# Refining a minibinder against YdaF

The target is the putative ribosomal N-acetyltransferase YdaF from Gammaproteobacteria.

Target sequence: MQQIIESHRLILRPFSLADAKHVAELAGDKQISEMTANIPYPYSISDAENWIRTHETLFLSGKGVVYAIVLKATSEVIGAISFPKLENGLGILGYWLGVPYWGSGYATEASKSLISFSKEHYGLTKLQVMHLVGNERSKSVIKKLGIKYVGDQVNRMQGKEREVSVYMSEV

Starting binder: QKRYSFSEDLTEEEKEAFLKEFLKRLKEEGLSEEAEAAEEADKAVFFKILIEEEEKRGSLTYDQILSIFRKSFSFLYFV

A model of the two together, with the target as the first chain:
Amino acid sequence: MQQIIESHRLILRPFSLADAKHVAELAGDKQISEMTANIPYPYSISDAENWIRTHETLFLSGKGVVYAIVLKATSEVIGAISFPKLENGLGILGYWLGVPYWGSGYATEASKSLISFSKEHYGLTKLQVMHLVGNERSKSVIKKLGIKYVGDQVNRMQGKEREVSVYMSEV
Amino acid sequence: QKRYSFSEDLTEEEKEAFLKEFLKRLKEEGLSEEAEAAEEADKAVFFKILIEEEEKRGSLTYDQILSIFRKSFSFLYFV
Repeated sequence: MQQIIESHRLILRPFSLADAKHVAELAGDKQISEMTANIPYPYSISDAENWIRTHETLFLSGKGVVYAIVLKATSEVIGAISFPKLENGLGILGYWLGVPYWGSGYATEASKSLISFSKEHYGLTKLQVMHLVGNERSKSVIKKLGIKYVGDQVNRMQGKEREVSVYMSEV
Repeated sequence: QKRYSFSEDLTEEEKEAFLKEFLKRLKEEGLSEEAEAAEEADKAVFFKILIEEEEKRGSLTYDQILSIFRKSFSFLYFV
């Protein structure tokens, strides 16, 4: 059973289908799709429901984990943080925050909590993080996490070649 | 363009045949990340999603199925 993770201001918990409307509102903002490699636009409630339906079996297989980022003060979902790939001690970290929640250190706080928990509970030994070249917000979060830049590369994402900056560290 | 039907009545043989065809086409199109995700995706979850999408909009083309798959399973992101 996927455990809840707490930090100072946040709860990380599994999504439920009840979250789908709010996920679609936050992730469906055009600014999110323009600043990410993989969040499509438009993004509907049905898209969010279908995405949420995949989370439990991903976790049970041991190959990934997805958390809703929940603000304690309001009980609102404000984004998502995950290891979309978790294998052989390597975790590939991914997140997004709704636009109203940018600039308050929530991504950094959520990332630190997930990394710490995953060292103990998911066998995490190595971390990879990537951002689209030009995404200064993600670059700033990754630098605050202390993850070392290793180079740029071209990844194929949703059938398109995208230039990404890659960061890696042992944890 | 070929259209696919999904219902609760599909046999396991029909499901396996579709998955084999889907995976083959992903590989032919060079969609290696999608192909890897398709090999690892929970089969029952994928068919549940496809059945529900057919109920909303009828039979599905490959491009519609690929779009549904990407939004559901290949939803990897960096912000």

None of these binders has been made or tested, so all structures and binding effects are predictions.

## Round 1: F78L

Problem: Binder F78, in the C-terminal tail, rests against target I92, M130 and M157. Before F78L goes on an order sheet, is it expected to hurt binding?

Solution: No, it is predicted to help, and the variant becomes the parent, the best design so far and the basis for the next substitution. L78 keeps target M130 and M157, trades I92 for T36, A37 and L132, and forms a backbone hydrogen bond with Y95. The smaller hydrophobic side chain may let the two backbones draw closer.

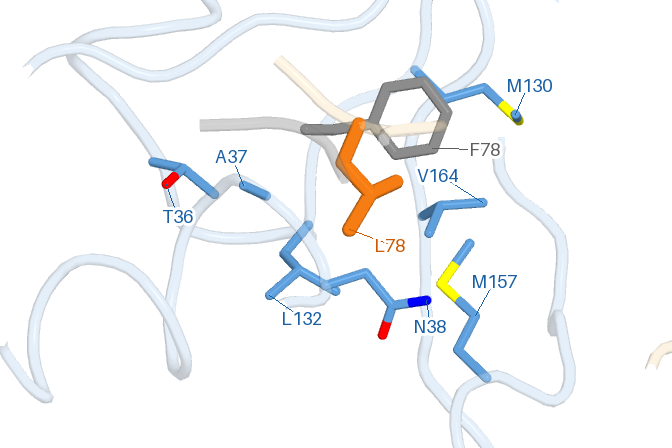
F78L, with the old side chain gray, the new one orange and target residues, including T36, M130 and M157, blue. Throughout, dashed lines are the polar contacts of just the one model drawn; the text counts only contacts that most of the models share.

## Round 2: E34R

Problem: Binder E34, in helix 2, only grazes target Q158 and G159. Could you tell me whether E34R improves affinity?

Solution: No, predicted affinity drops, and the parent stays. R34 is just as peripheral, while binder R70 loses its contact with target Q158. Reversing the charge may unsettle that other arginine.

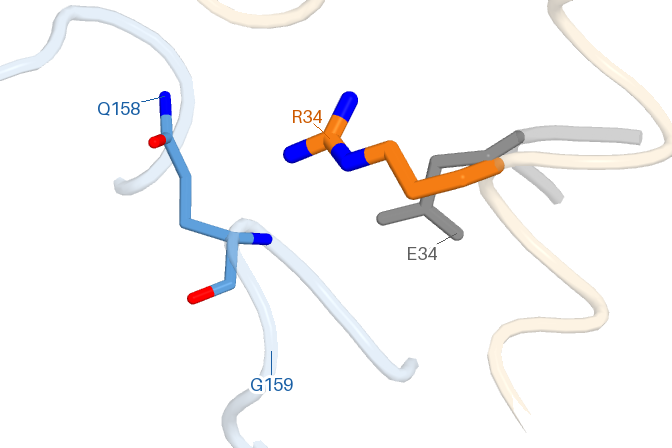
E34R beside target Q158 and G159.

## Round 3: E53Y

Problem: Binder E53, in helix 3, hydrogen-bonds to target S46 and N50. Is E53Y tolerated without loss of affinity?

Solution: No, computed affinity falls, so E53 remains. Tyrosine exchanges those partners for a hydrogen bond to target D47. A flexible carboxylate probably suits the serine and asparagine better than a stiff ring does.

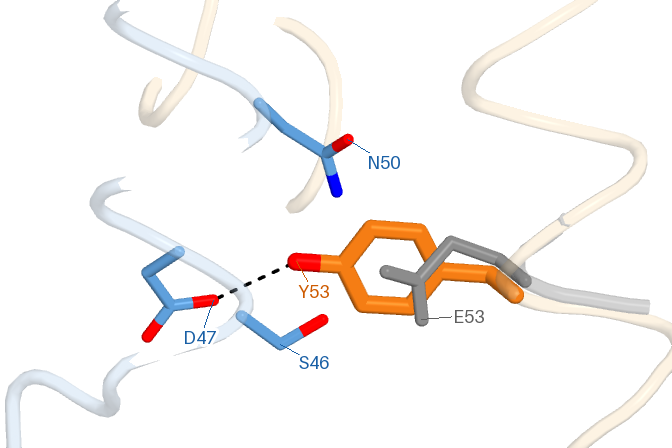
E53Y with target S46, D47 and N50.

## Round 4: L76G

Problem: Binder L76, in the tail, lies against target I39, W51, G94 and W96. How does L76G alter the way the binder recognises the target?

Solution: Predicted recognition improves greatly, making this the new parent. G76 merely brushes target S82, P84 and G94, and binder F75 leaves target P84. Elsewhere, however, binder E29 gains a backbone hydrogen bond to target R156, binder L31 settles against that arginine, and binder E33 hydrogen-bonds to target N155. Glycine's small size and flexibility may let the whole binder seat better, outweighing the lost hydrophobic contact.

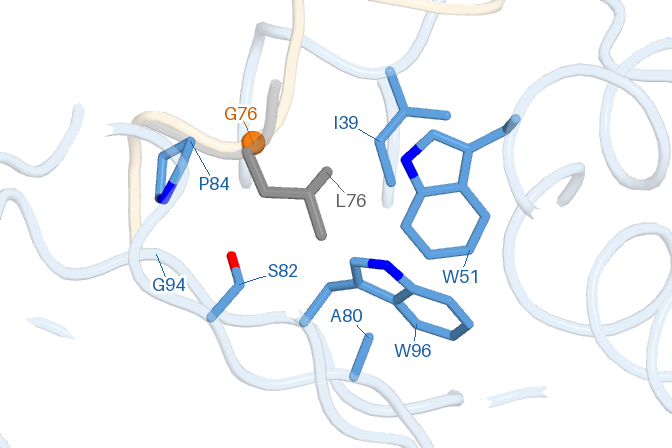
L76G among target I39, W51, S82, P84, G94 and W96.

## Round 5: G76W

Problem: Binder G76 makes only glancing contact with target S82, P84 and G94. Would the G76W variant hurt the binder's grip?

Solution: Yes, it is predicted to weaken binding severely, and glycine stays. W76 meets target N38, I39, W51 and W96, but the newly gained links to target N155 and R156 disappear. Leucine and tryptophan occupy much the same patch, suggesting that bulk here costs contacts elsewhere.

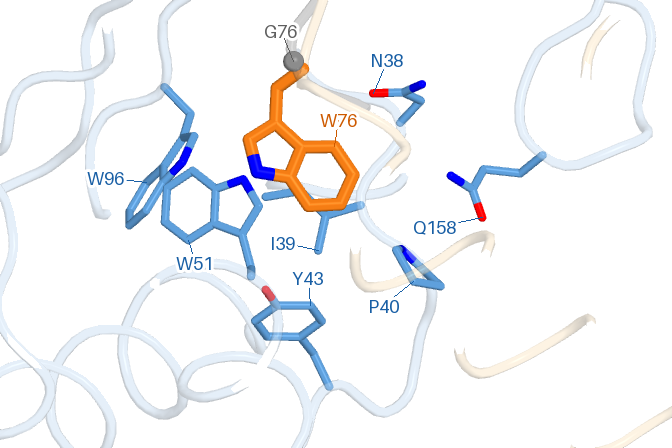
G76W near target N38, I39, W51 and W96.

## Round 6: V79T

Problem: The binder's last residue, V79, nestles among target L93, G94, Y95, V129 and I142, with backbone hydrogen bonds to M130 and S138. Before V79T is ordered, does it look harmful to binding?

Solution: Yes, modelled binding suffers, and the parent is kept. T79 retains the backbone bonds and adds a hydrogen bond to the backbone of target M130, but loses L93 and I142. This hydrophobic pocket seems to prefer a methyl group to a hydroxyl, even one that finds a partner.

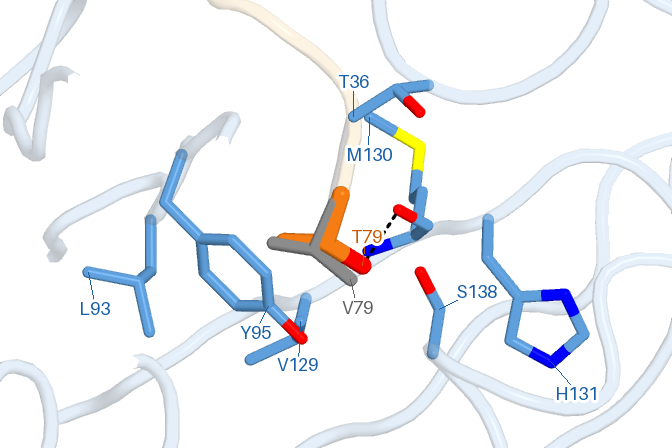
V79T with target L93, Y95, V129, M130 and S138.

## Round 7: I49A

Problem: Binder I49, in helix 3, leans on target N50. Would you tell me whether I49A improves affinity?

Solution: No, predicted affinity drops sharply, so I49 stays. Alanine still touches target N50, but binder E53 loses its hydrogen bond there. Binder V45 swaps target T57 for R53, and binder K48 approaches that same positively charged arginine. Isoleucine's bulk probably holds the helix in position, and a new hydrogen bond from binder D42 to target T57 does not compensate.

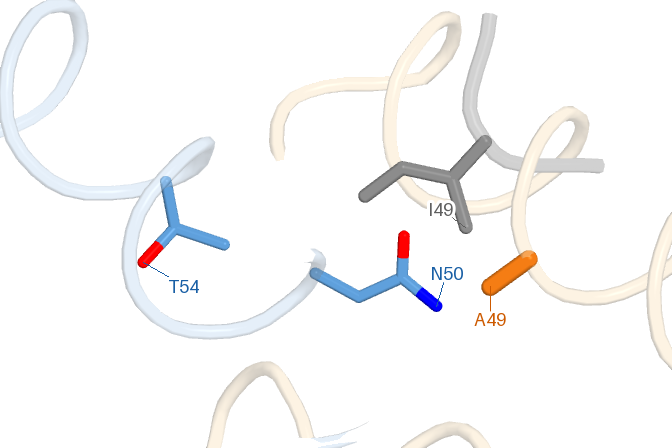
I49A beside target N50 and T54.

## Round 8: F73E

Problem: Binder F73, in helix 4, sits against target T54. Can the binder take F73E without losing affinity?

Solution: No, the computed loss is large, and F73 is retained. E73 finds no stable partner, and binder E29, L31 and E33 lose links to target R156 and N155. The ring likely supports the binder's placement in a way that a charged, water-seeking side chain cannot.

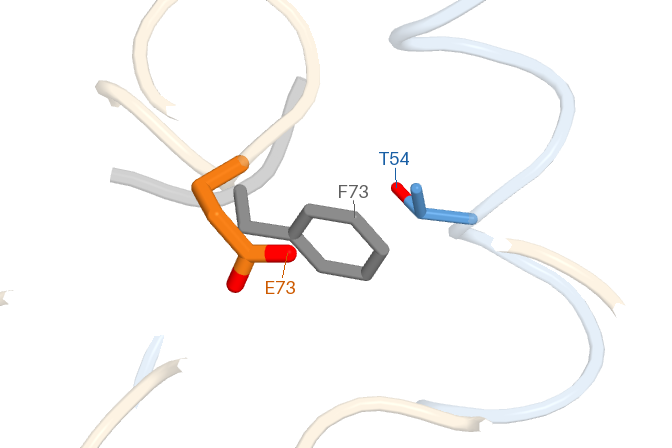
F73E next to target T54.

## Round 9: S74F

Problem: Binder S74, at the start of the tail, has a backbone hydrogen bond to target Q158. How does S74F affect recognition of the target?

Solution: Modelled recognition worsens, and the parent stands. F74 loses that bond and only skims target N38, R156 and Q158. Binder E29 also loses its bond to target R156, and binder E33 its contact with target M157. The large ring may displace the tail without finding a pocket of its own.

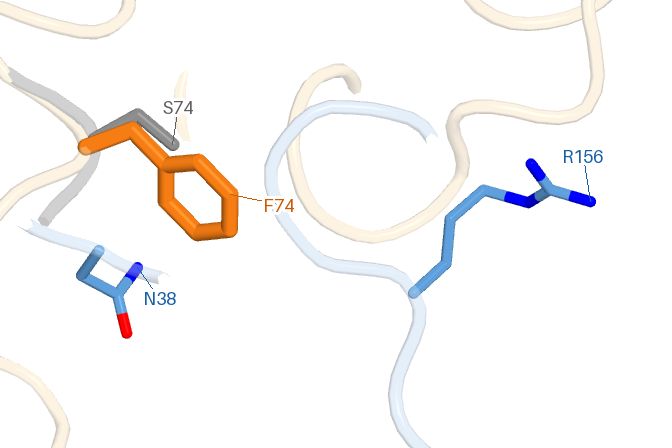
S74F with target N38 and R156.

## Round 10: E53D and F73Q

Problem: In the parent, E53 hydrogen-bonds to target N50 and F73 rests on target T54. Would E53D together with F73Q loosen the binder's grip?

Solution: Yes, binding is expected to be much weaker, and neither is kept. D53 hardly reaches target S46, Q73 has no lasting contact, and hydrogen bonds to target N50, N155 and R156 vanish. Binder K56 gains a salt bridge with target E49 without rescuing the design. The result resembles F73E, but the shorter acid may also contribute, and the two effects cannot be separated.

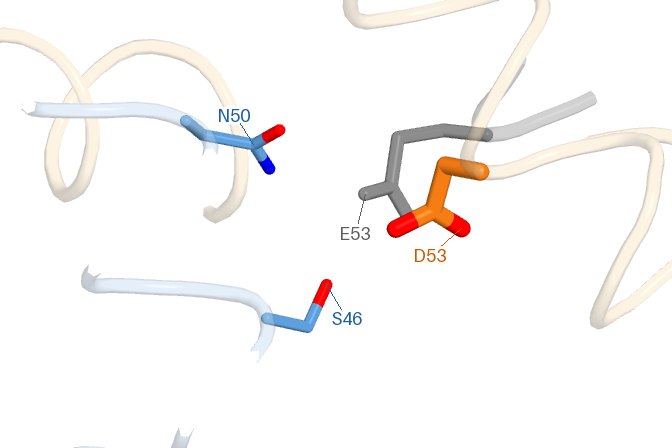
E53D near target S46 and N50.

## Round 11: R70G

Problem: Binder R70, in helix 4, lies along target Q158. Before R70G joins an order, is it likely to hurt binding?

Solution: Yes, predicted binding suffers, so R70 remains. G70 has only faint contact with target P40 and Q158. Removing the long side chain takes away packing surface, and glycine may also destabilise the helix.

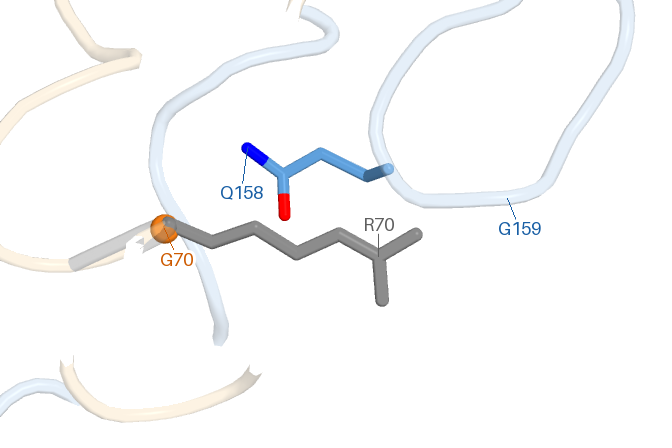
R70G beside target Q158 and G159.

## Round 12: E29D

Problem: Binder E29, in helix 1, makes a backbone hydrogen bond to target R156. May I ask whether E29D improves affinity?

Solution: No, predicted affinity is about steady, and the parent is unchanged. D29 keeps the bond, plausibly because a backbone interaction depends little on side-chain length. Binder S74 loses its bond to target Q158 at no evident cost.

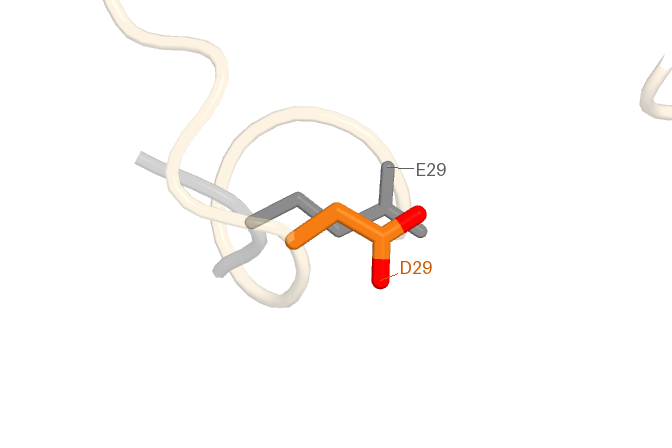
E29D, with no target residue close enough to be drawn.

## Round 13: E55K and F75P

Problem: Binder E55, in helix 3, has no persistent target contact, while binder F75, in the tail, fits against target I39, P40, Y43 and W51. Are E55K and F75P tolerated together?

Solution: No, modelled affinity falls, and both are discarded. K55 stays clear of the target. P75 leaves the hydrophobic patch for target P84 and a backbone hydrogen bond to N38, while bonds to target N155 and R156 give way to new ones with Q158. Losing the ring is a plausible cause, although neither substitution is tried alone.

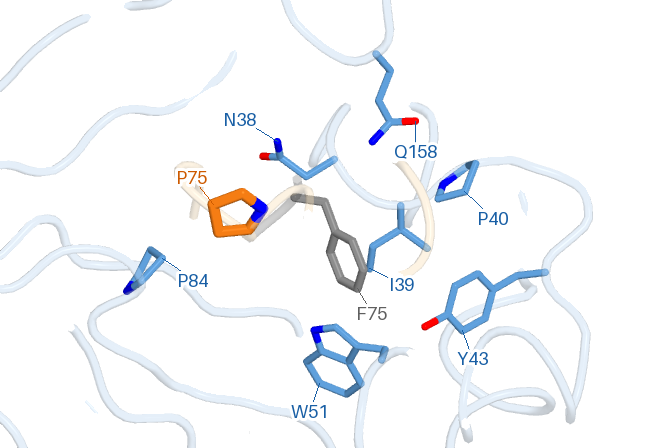
F75P among target N38, I39, P40, Y43, W51 and P84.

## Round 14: L31I

Problem: Binder L31, in the loop after helix 1, presses against target R156. What does L31I do to recognition?

Solution: Predicted recognition worsens greatly, and leucine stays. I31 holds no steady contact, and binder S74, F75 and V79 lose contacts with target Q158, P40 and L93, respectively. Isoleucine is the same size but branches nearer the backbone, so shape probably matters here.

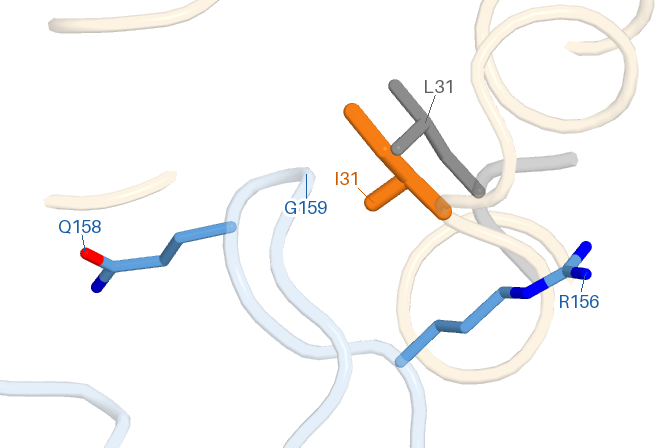
L31I with target R156, Q158 and G159.

## Round 15: F75D

Problem: Binder F75 covers the patch formed by target I39, P40, Y43 and W51. Would the F75D variant hurt the binder's hold?

Solution: Yes, computed binding is far weaker, so F75 is kept. D75 hydrogen-bonds to target W51 but gives up the packing, and links to target N155 and R156 break. Placing a charge against this nonpolar surface likely costs more than a hydrogen bond repays.

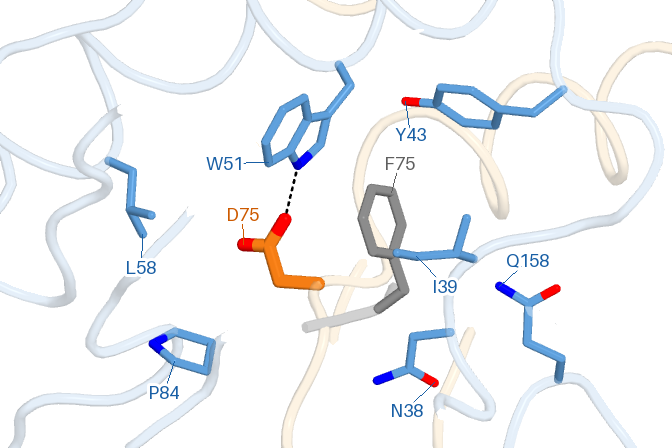
F75D near target I39, Y43 and W51.

## Round 16: K71V

Problem: Binder K71, in helix 4, contacts target P40, Y43 and D47, forming a salt bridge with D47 and backbone-mediated hydrogen bonds with P42 and Y43. Before K71V is sent for synthesis, should we expect it to hurt binding?

Solution: Yes, predicted binding suffers badly, and K71 remains. The variant cannot be placed reliably on the target, so its contacts are unknown. Valine presumably lacks the reach and positive charge that this site needs.

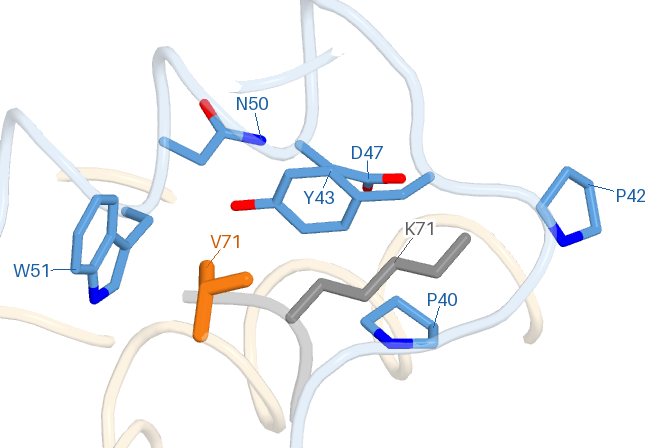
K71V with target P40, P42, Y43 and D47.

## Round 17: Y77R and L78Y

Problem: In the binder's tail, Y77 touches target P84 and I92, while L78 meets target A37, M130, L132 and M157 and pairs with the backbone of Y95. Could you say whether Y77R with L78Y improves affinity?

Solution: Yes, predicted affinity improves, and both substitutions are adopted. R77 keeps target P84 and adds a backbone hydrogen bond to N38. Y78 lies against target N38, M130, M157 and V164, preserves the Y95 pairing and hydrogen-bonds to N155, replacing the bond from binder E33. Binder G76 and V79 gain backbone bonds to target N38 and N135, respectively, while binder S74 loses its bond to target Q158. The tail's richer hydrogen bonding may explain the gain, but neither substitution can be credited alone.

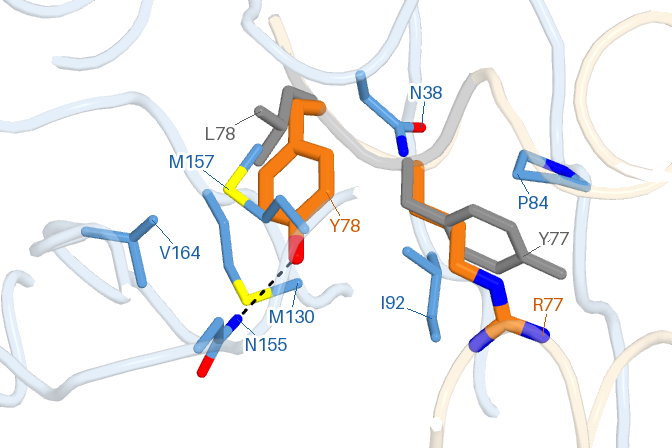
Y77R and L78Y among target N38, P84, M130, N155, M157 and V164.

## What the target wants from a binder

The best design is that of round 17, which carries L76G, Y77R and F78Y relative to the start and is predicted to bind far better.

Final binder: QKRYSFSEDLTEEEKEAFLKEFLKRLKEEGLSEEAEAAEEADKAVFFKILIEEEEKRGSLTYDQILSIFRKSFSFGRYV

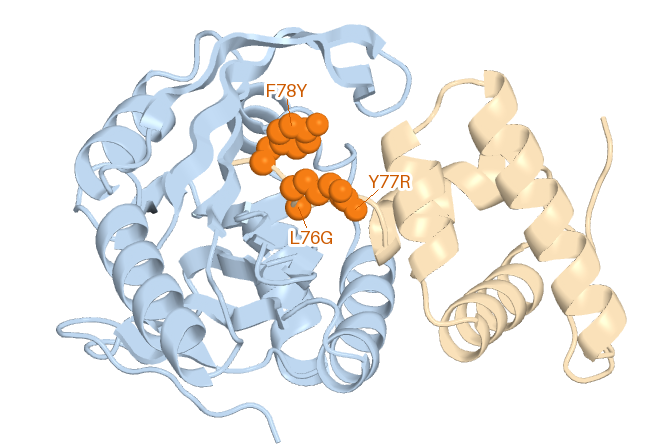
The final complex, with the target pale blue, the binder pale orange and side chains that differ from the start as orange spheres.

The predictions favor a closely fitted C-terminal tail, where every improvement arises. Binder position 75 does best with its aromatic ring against target I39, P40, Y43 and W51, position 76 with glycine, and position 79 with nonpolar valine. At binder position 78, leucine beats phenylalanine, and tyrosine paired with R77 does better still. Backbone pairing with target Y95 and M130 appears to secure this segment.

Beyond the tail, the predictions favor keeping the binder's long, positive K71 opposite target D47, its hydrophobic I49 and F73 against target N50 and T54, its E53 within reach of target N50, and its R70 along target Q158. They also prefer leucine to isoleucine at binder position 31, whereas position 29 accepts either acid.

In the binder, they disfavor bulk at 74 and 76, polar replacements at 73, 75 and 79, shortened side chains at 49, 70 and 71, tyrosine at 53 and arginine at 34. Extra local contact is a poor guide by itself, since several variants that add it lose their hold around target N155 and R156 and are predicted to bind more weakly.